# Editing an antibody against the DNA polymerase III chi subunit

The target is the bacterial DNA polymerase III chi subunit: MTRVDFYFNADDKAEVARKLAAKAYQAGQCALLYTADERLAGELDEGLWTAQPLAFIPHVRCGHPQAAATPILIGASDEGLKTHDLLINLADERPPQFSRFERLIEIVSRDPADRERARERYRFYQERGYPLHNVDLDKKNSR

The starting antibody Fv, numbered sequentially along each chain, is: VH: QVQLVQSGAEVKKPGASVKVSCKAFGYTFTGYAIHWVRQAPGQGLEWVGWIRPLLNRTNYAQKFQGRVTMTRDTSISTAYMELSRLRSDDTAVYYCARLSQFYVSLDIWGQGTMVTVSS VL: DIQMTQSPSSVSASVGDRVTIACRASESILSQLNWYQQRPGKAPQLLIYAADFLESGVPSRFSGSGSGTDFTLTINSLQPEDFATYYCQQGDNVPVTFGGGTKLEIK

Predicted complex (target, then binder):
């Protein structure tokens, strides 16, 4: 059953997502950075190439021929994916394929509208009995 | 039954190499990373690195860079760790362990392989 | 690298006692802390992951708590089979690092 982690008080969702993907890669896990927004997908892709000058994080967009062999994917599809370790949600809606993954990370900004939409997703998971874990990104848990 | 079974104990001289095997049973070998962790006699646990079998990707602790090589044979669900230019402080039990798919936790461990380095 | 400090290094206790073991990280690891039990002559076994989730098959007398830098493993009503060394491990950053261990001895 998918485990759901809510990382709240994010100042920059894309930066949080890139850092979490990098940590997953460094530990030997695979991740899908979920977004249906092509502009954000491009920003995530570029950010992973430039995030660490001496570190190289292999990643491709969804649908790429090498998707099954690549540890980090960006997009809205898990087609051809062979390992469903981690899904990181950057959309304001629930990813339809989330239950195929072992772990889902929801990222919640400080924006009131975003927090309201995130509460709706939180309630969805809670009502259906998914394991929930809350992670506060503010000062005492700075990540 | 999910398990990792390692090769038997080895006695080596300084300067030699050792290759430890780790065979997976009861799960899809290519779906999980394998971490290697060692424990010197009477000491704690020290991380060596990992291999992701499907992707044939590795990451080694800086201390072992240049001396460790991790490989696998997916046809027999087996991971390998080779440590070269052995020295007496490499004497330890070497464990393989499966990385959980949802957290950086090691949920299945092999029985360990004692490697003794003595002149 | 993230240093993990365990205390105490050893503890003696009687069957039925409550035992608490502490683990401190040198920087915040959020909730990315795991606990392992290693019985003499055996491989470590995962007890608790992500600070407070019990691994399948682990008795309910084991519990974990904490976040950020300070974490605790608690064993309620100590049993003879709990005689082992306990390690914490952070999973937040590579290199993966372990605490120095806490040896639990039964009086």
């Amino acid at each position: 059953m998918t485990r759901v982690d809510f990382y709240f008080n994010a100042d920059d969702k894309a930066e949080v997502a890139r850092k979490l993907a990098a940590k997953a890669y460094q530990a030997g896990q695979c991740a899908l950075l979920y977004t249906a927004d092509e502009r954000l997908a491009g920003e995530l892709d570029e950010g992973l190439w430039t995030a660490q000058p001496l570190a190289f994080i292999p990643h491709v967009r969804c649908g790429h021929p090498q998707a099954a062999a690549t540890p980090i994917l960006i997009g809205a599809s898990d087609e051809g994916l062979k390992t469903h370790d981690l899904l990181i949600n950057l959309a304001d809606e629930r990813p339809p394929q989330f239950s195929r993954f072992e772990r889902l990370i929801e990222i919640v900004s400080r924006d009131p509208a975003d927090r309201e939409r995130a509460r709706e997703r939180y309630r969805f998971y809670q009502e259906r009995g998914y394991p929930l874990h809350n992670v506060d990104l503010d000062k005492k848990n700075s990540r | 039954q999910v398990q990792l079974v390692q090769s038997g104990a080895e006695v080596k001289k300084p300067g030699a190499s050792v290759k430890v095997s780790c065979k997976a049973f009861g799960y899809t070998f290519t779906g999980y990373a394998i971490h290697w962790v060692r424990q010197a006699p009477g000491q704690g646990l020290e991380w060596v690195g990992w291999i992701r079998p499907l992707l044939n990707r590795t990451n080694y602790a800086q201390k072992f860079q240049g001396r460790v090589t991790m490989t696998r044979d997916t046809s027999i669900s087996t991971a390998y760790m080779e440590l070269s230019r052995l020295r007496s402080d490499d004497t330890a039990v070497y464990y393989c362990a499966r990385l959980s798919q949802f957290y950086v936790s090691l949920d299945i461990w092999g029985q360990g392989t004692m490697v003794t380095v003595s002149s | 690298d993230i240093q993990m400090t365990q205390s105490p290094s050893s503890v003696s206790a009687s069957v039925g006692d409550r035992v608490t073991i502490a683990c401190r990280a040198s920087e915040s690891i959020l909730s990315q802390l795991n606990w392992y039990q290693q019985r003499p002559g055996k491989a470590p076994q995962l007890l608790i992951y992500a600070a407070d989730f019990l691994e399948s098959g682990v008795p309910s007398r084991f519990s974990g708590s904490g976040s950020g830098t300070d974490f605790t493993l608690t064993i309620n009503s100590l049993q003879p089979e709990d005689f082992a060394t306990y390690y914490c491990q952070q999973g937040d950053n590579v290199p993966v690092t372990f605490g120095g261990g806490t040896k639990l001895e039964i009086k």

All structures and binding effects described here are computed rather than measured.

1. The heavy R52L variant is predicted to bind less tightly than the starting design. Heavy Arg52, in CDR-H2, forms a salt bridge with target Asp85 and a hydrogen bond to the backbone of target Gly28. A leucine side chain can do neither, which probably explains the loss, though the variant cannot be placed reliably on the target.

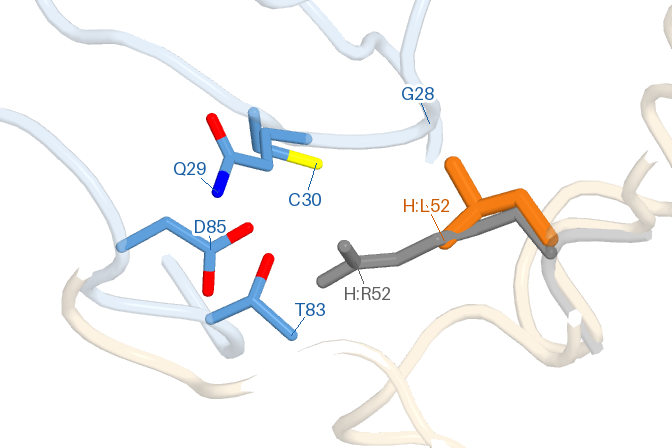
Heavy R52L is laid onto the earlier pose, with the old side chain gray, the new one orange and target residues, including Gly28 and Asp85, blue. These views use one predicted model apiece and draw its polar contacts as dashes; some don't hold up in repeat predictions, and the text doesn't count them.

2. As a result of heavy R52G + light S28Q, predicted affinity is lost. Light Ser28, in CDR-L1, only grazes target Lys140, Ser142 and Arg143, while glycine strips away the polar contacts of heavy Arg52. The previous round makes the missing arginine the likelier cause, but the edits come together and the new binding geometry is uncertain.

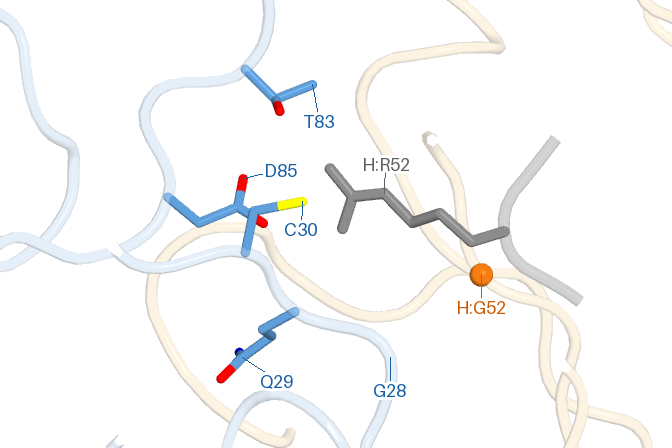
Heavy R52G is laid onto the earlier pose near target Gly28, Thr83 and Asp85.

3. With heavy L99D, the modelled grip on the target loosens. Heavy Leu99, in CDR-H3, rests against target Gly28 and Gln29. No dependable structure emerges for the variant, but aspartate offers less nonpolar surface and its charge is costly to shield from water. The starting design stays.

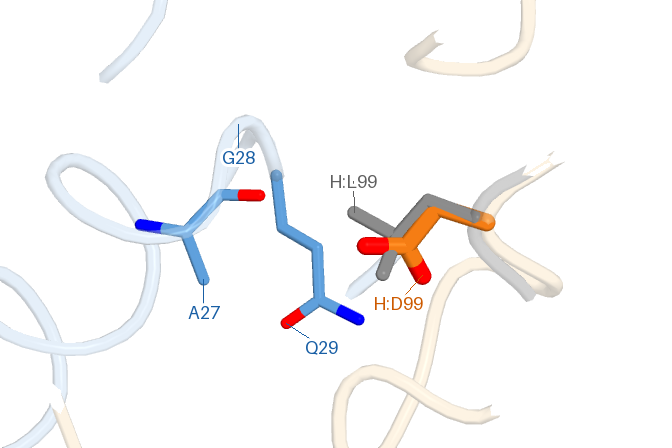
Heavy L99D is superimposed on the earlier pose beside target Ala27, Gly28 and Gln29.

4. The heavy G31D + light S31T variant is predicted to bind more tightly than the starting design. In CDR-H1, heavy Gly31 hardly reaches target Thr83 and Asp85, whereas aspartate settles against Thr83. In CDR-L1, threonine turns a glancing contact with target His133 into packing. Both larger residues may fill spare room, and neither can take the credit alone. Both are carried forward.

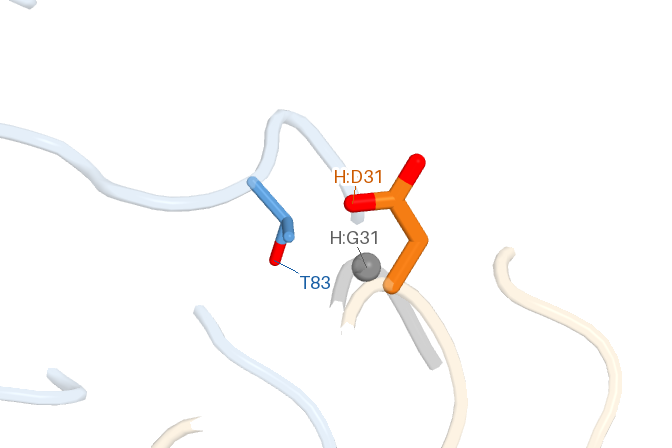
Heavy G31D is shown beside target Thr83.

5. Heavy F102S brings a large gain in predicted affinity over the best design so far. Heavy Phe102, in CDR-H3, lies against target Arg3, Glu102 and Arg103, while serine packs only against Glu102. Elsewhere, light Asp52 gains a hydrogen bond to target His133 and light Phe53 reaches target Arg3 and Pro131, although light Thr31 loses its packing. A bulky ring may fit poorly among these charged residues, and removing it seems to let CDR-L2 settle closer. The edit is kept.

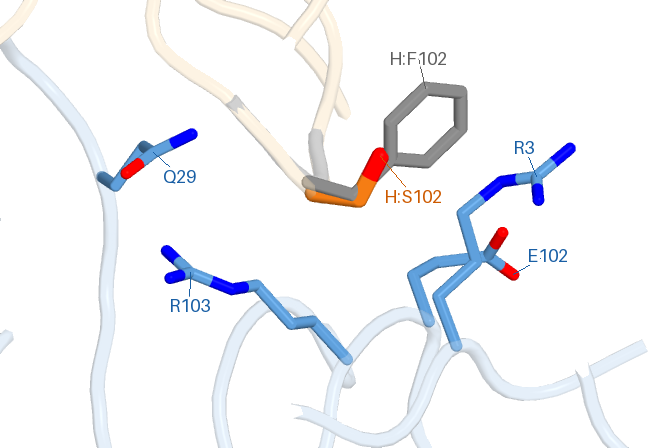
Heavy F102S is shown among target Arg3, Glu102 and Arg103.

6. The computed grip of the heavy R57L variant tightens. Heavy Arg57, in CDR-H2, touches target Tyr25 and Pro71 without forming a salt bridge, and leucine keeps only the proline contact. Heavy Ser102 also trades packing against target Glu102 for a hydrogen bond to its backbone. Plausibly, a nonpolar side chain suits the proline ring better than a long, charged one. This becomes the best design so far.

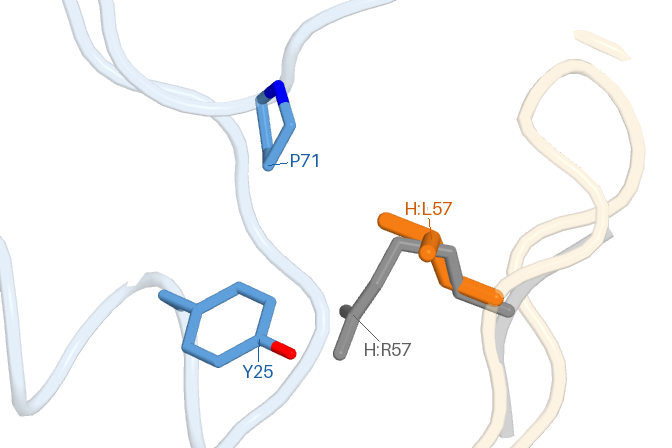
Heavy R57L is shown with target Tyr25 and Pro71.

7. The heavy N59E variant is expected to bind far less tightly than the best design so far. Heavy Asn59, in CDR-H2, hydrogen-bonds to the backbone of target Gln26. Glutamate is longer, negatively charged and unable to donate a hydrogen bond, so it may break that link. Without a trustworthy model of the complex, this remains an inference.

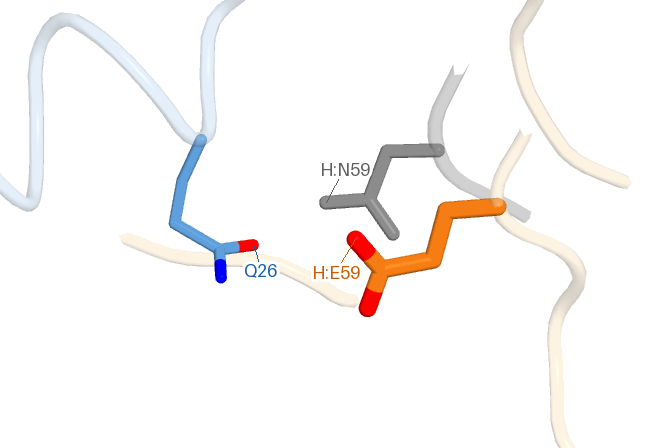
Heavy N59E is shown next to target Gln26.

8. As a result of heavy W50Q, predicted affinity falls. Heavy Trp50, in CDR-H2, covers target Gln26, Ala27 and Gly28 and hydrogen-bonds to the Gln26 backbone. Glutamine preserves the bond but packs only against Ala27. Neighboring contacts rearrange without making up the difference, which suggests that the broad ring matters in its own right.

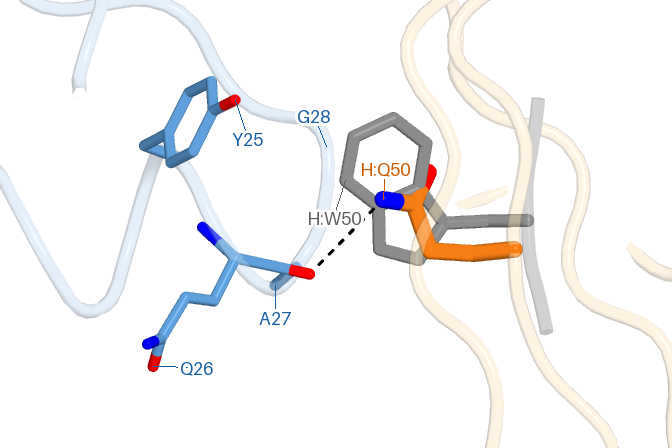
Heavy W50Q is shown against target Tyr25 through Gly28.

9. With heavy Q101R, the modelled grip neither tightens nor loosens. Heavy Gln101, in CDR-H3, hydrogen-bonds to target Asp85 and, through its own backbone, to target Gln29. Arginine exchanges these bonds for a salt bridge with target Glu102 and still packs against both acidic residues. Contacts with target Thr83 are also lost, among other shifts. Gains and losses appear to cancel, and glutamine stays.

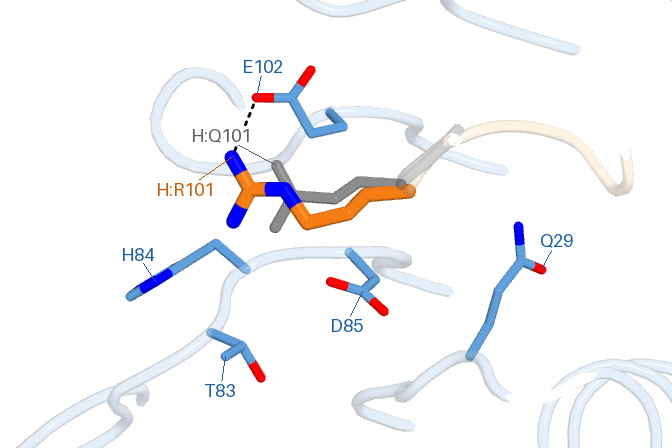
Heavy Q101R is shown with target Gln29, Asp85 and Glu102.

10. The heavy T30Q variant is predicted to bind about as tightly as the best design so far. Heavy Thr30, in CDR-H1, merely brushes target Thr83, and glutamine finds no lasting partner. The position seems too peripheral to matter much, and the edit is left out.

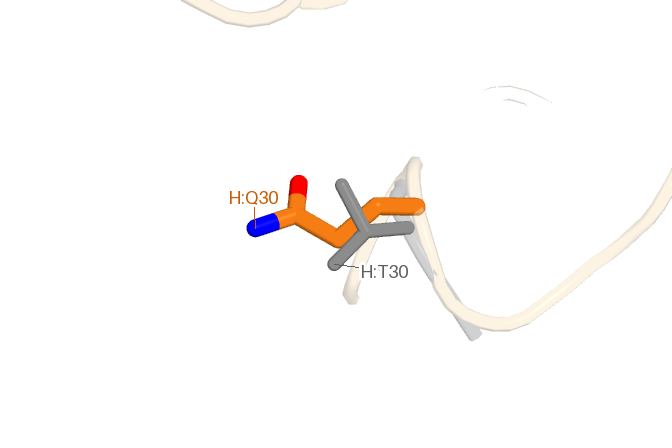
Heavy T30Q is shown with no target residue near enough to draw.

11. With heavy Y103E + light D92Q, a great deal of predicted affinity is lost. Heavy Tyr103, in CDR-H3, nestles against target Arg3, Asp5 and Arg103 and hydrogen-bonds to Asp5. Light Asp92, in CDR-L3, forms salt bridges with target Lys23 and Lys140. The edits remove both the ring and the charge that pairs with the lysines. Either could be responsible, and the variant has no well-defined placement.

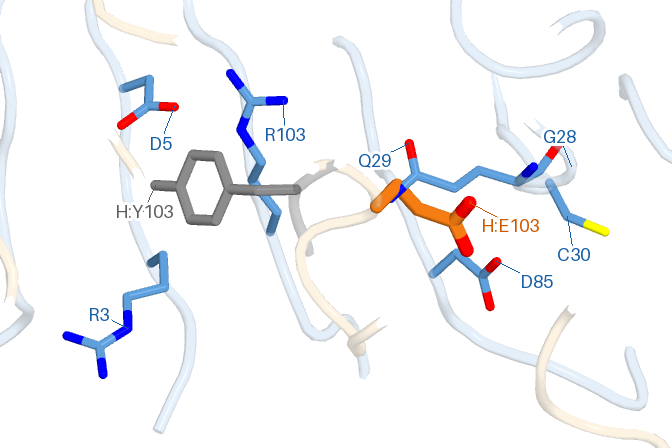
Heavy Y103E is laid onto the earlier pose among target Arg3, Asp5 and Arg103.

12. The computed grip of the heavy L55F + heavy Q101R variant is essentially unchanged. In CDR-H2, heavy Leu55 contacts target Ala69 and Pro71, and phenylalanine extends this to target Cys30 and Thr70. Heavy Arg101 again swaps hydrogen bonds for a salt bridge with target Glu102. Since that edit is neutral alone, the wider packing apparently adds little. Neither edit is kept.

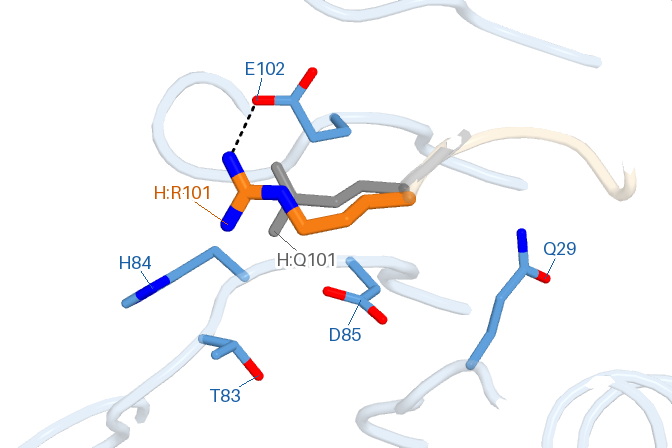
Heavy Q101R is shown near target Gln29, Thr83, Asp85 and Glu102.

13. The heavy L55F + heavy V104I variant is expected to bind about as tightly as the best design so far. Heavy Phe55 makes the same broader contact, and isoleucine in CDR-H3 sits against target Ala27 just as valine does. Hydrogen bonds from heavy Gln101 to target Gln29 and from light Gln32 to target Tyr7 disappear, perhaps offsetting any benefit. The smaller residues stay.

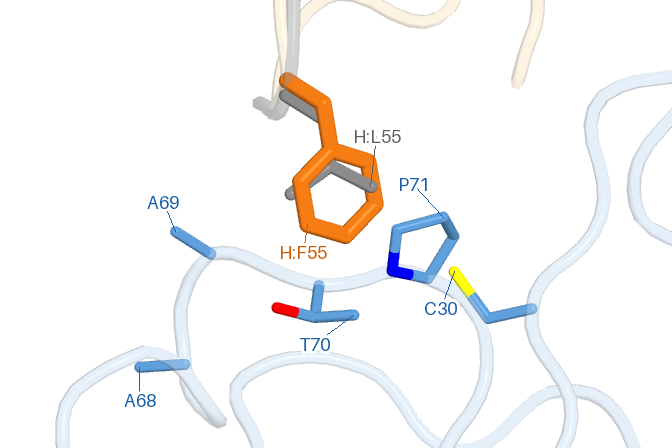
Heavy L55F is shown with target Cys30, Ala69, Thr70 and Pro71.

14. As a result of heavy Y103D, predicted affinity drops. Aspartate keeps the backbone hydrogen bond to target Gln29 and gains a salt bridge with target Arg3. However, it gives up the tyrosine's packing and its bond to target Asp5, which it may also repel. The new charge pair seems a poor substitute for the ring and hydroxyl.

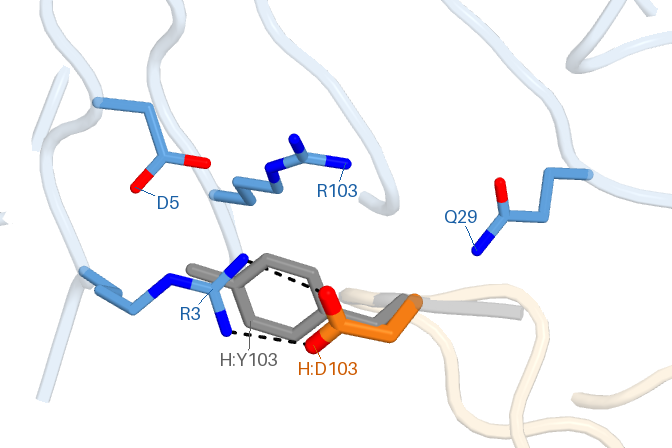
Heavy Y103D is shown among target Arg3, Asp5, Gln29 and Arg103.

15. The modelled grip of the heavy S102D + light D92Q variant loosens sharply. Heavy Ser102 hydrogen-bonds to the backbone of target Glu102, so aspartate would bring like charges together. Light Gln92 cannot form the salt bridges to target Lys23 and Lys140. The resulting complex is too uncertain to read. Both rounds containing light D92Q fare badly, which casts suspicion on it, but neither tests it alone.

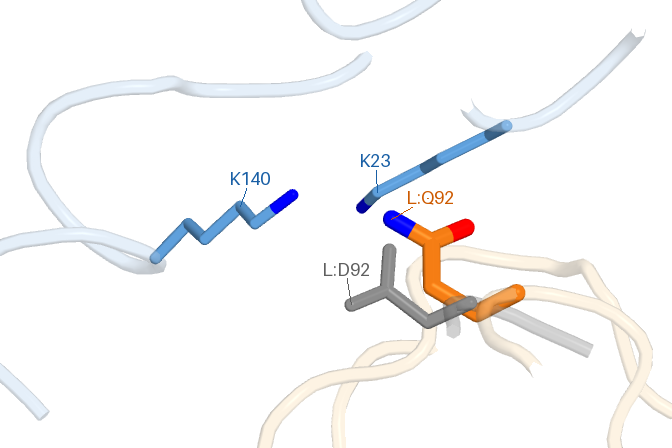
Light D92Q is shown with target Lys23 and Lys140.

The best design overall comes from round 6 and carries heavy G31D + heavy R57L + heavy F102S + light S31T. It has a confidently modelled interface and is predicted to bind far more tightly than the start.

Its sequence is: VH: QVQLVQSGAEVKKPGASVKVSCKAFGYTFTDYAIHWVRQAPGQGLEWVGWIRPLLNLTNYAQKFQGRVTMTRDTSISTAYMELSRLRSDDTAVYYCARLSQSYVSLDIWGQGTMVTVSS VL: DIQMTQSPSSVSASVGDRVTIACRASESILTQLNWYQQRPGKAPQLLIYAADFLESGVPSRFSGSGSGTDFTLTINSLQPEDFATYYCQQGDNVPVTFGGGTKLEIK

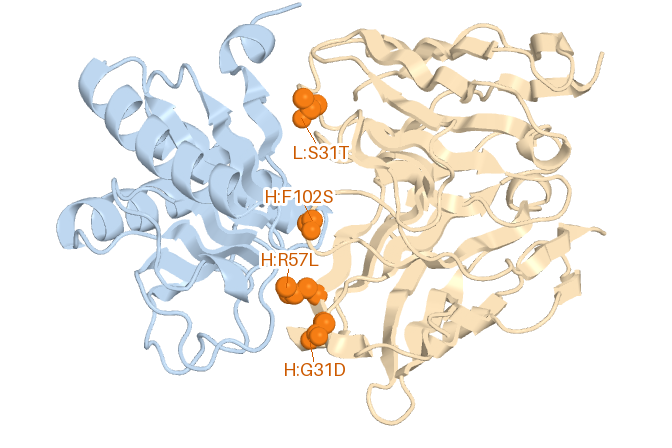
The final complex shows the target in pale blue, the binder in pale orange and the side chains that differ from the start as orange spheres.

The predictions favor a binder that wraps target Gln26 through Gln29 with packing and backbone hydrogen bonds. That calls for the broad ring of heavy Trp50, the short amide of heavy Asn59 and the nonpolar side chain of heavy Leu99, with heavy Arg52 also pairing with target Asp85. Against target Arg3, Asp5 and Arg103, they favor aromatic heavy Tyr103, next to a small, neutral residue at heavy position 102. Leucine at heavy position 57 suits target Pro71, and an acid at light position 92 probably suits target Lys23 and Lys140. Heavy Asp31 and light Thr31 are supported only as a pair.

The same predictions argue against acids at heavy positions 59, 99 and 103, against phenylalanine and possibly aspartate at heavy position 102, and against giving up heavy Trp50 or Arg52. The larger side chains tried at heavy positions 30, 55, 101 and 104 are tolerated but bring no computed gain.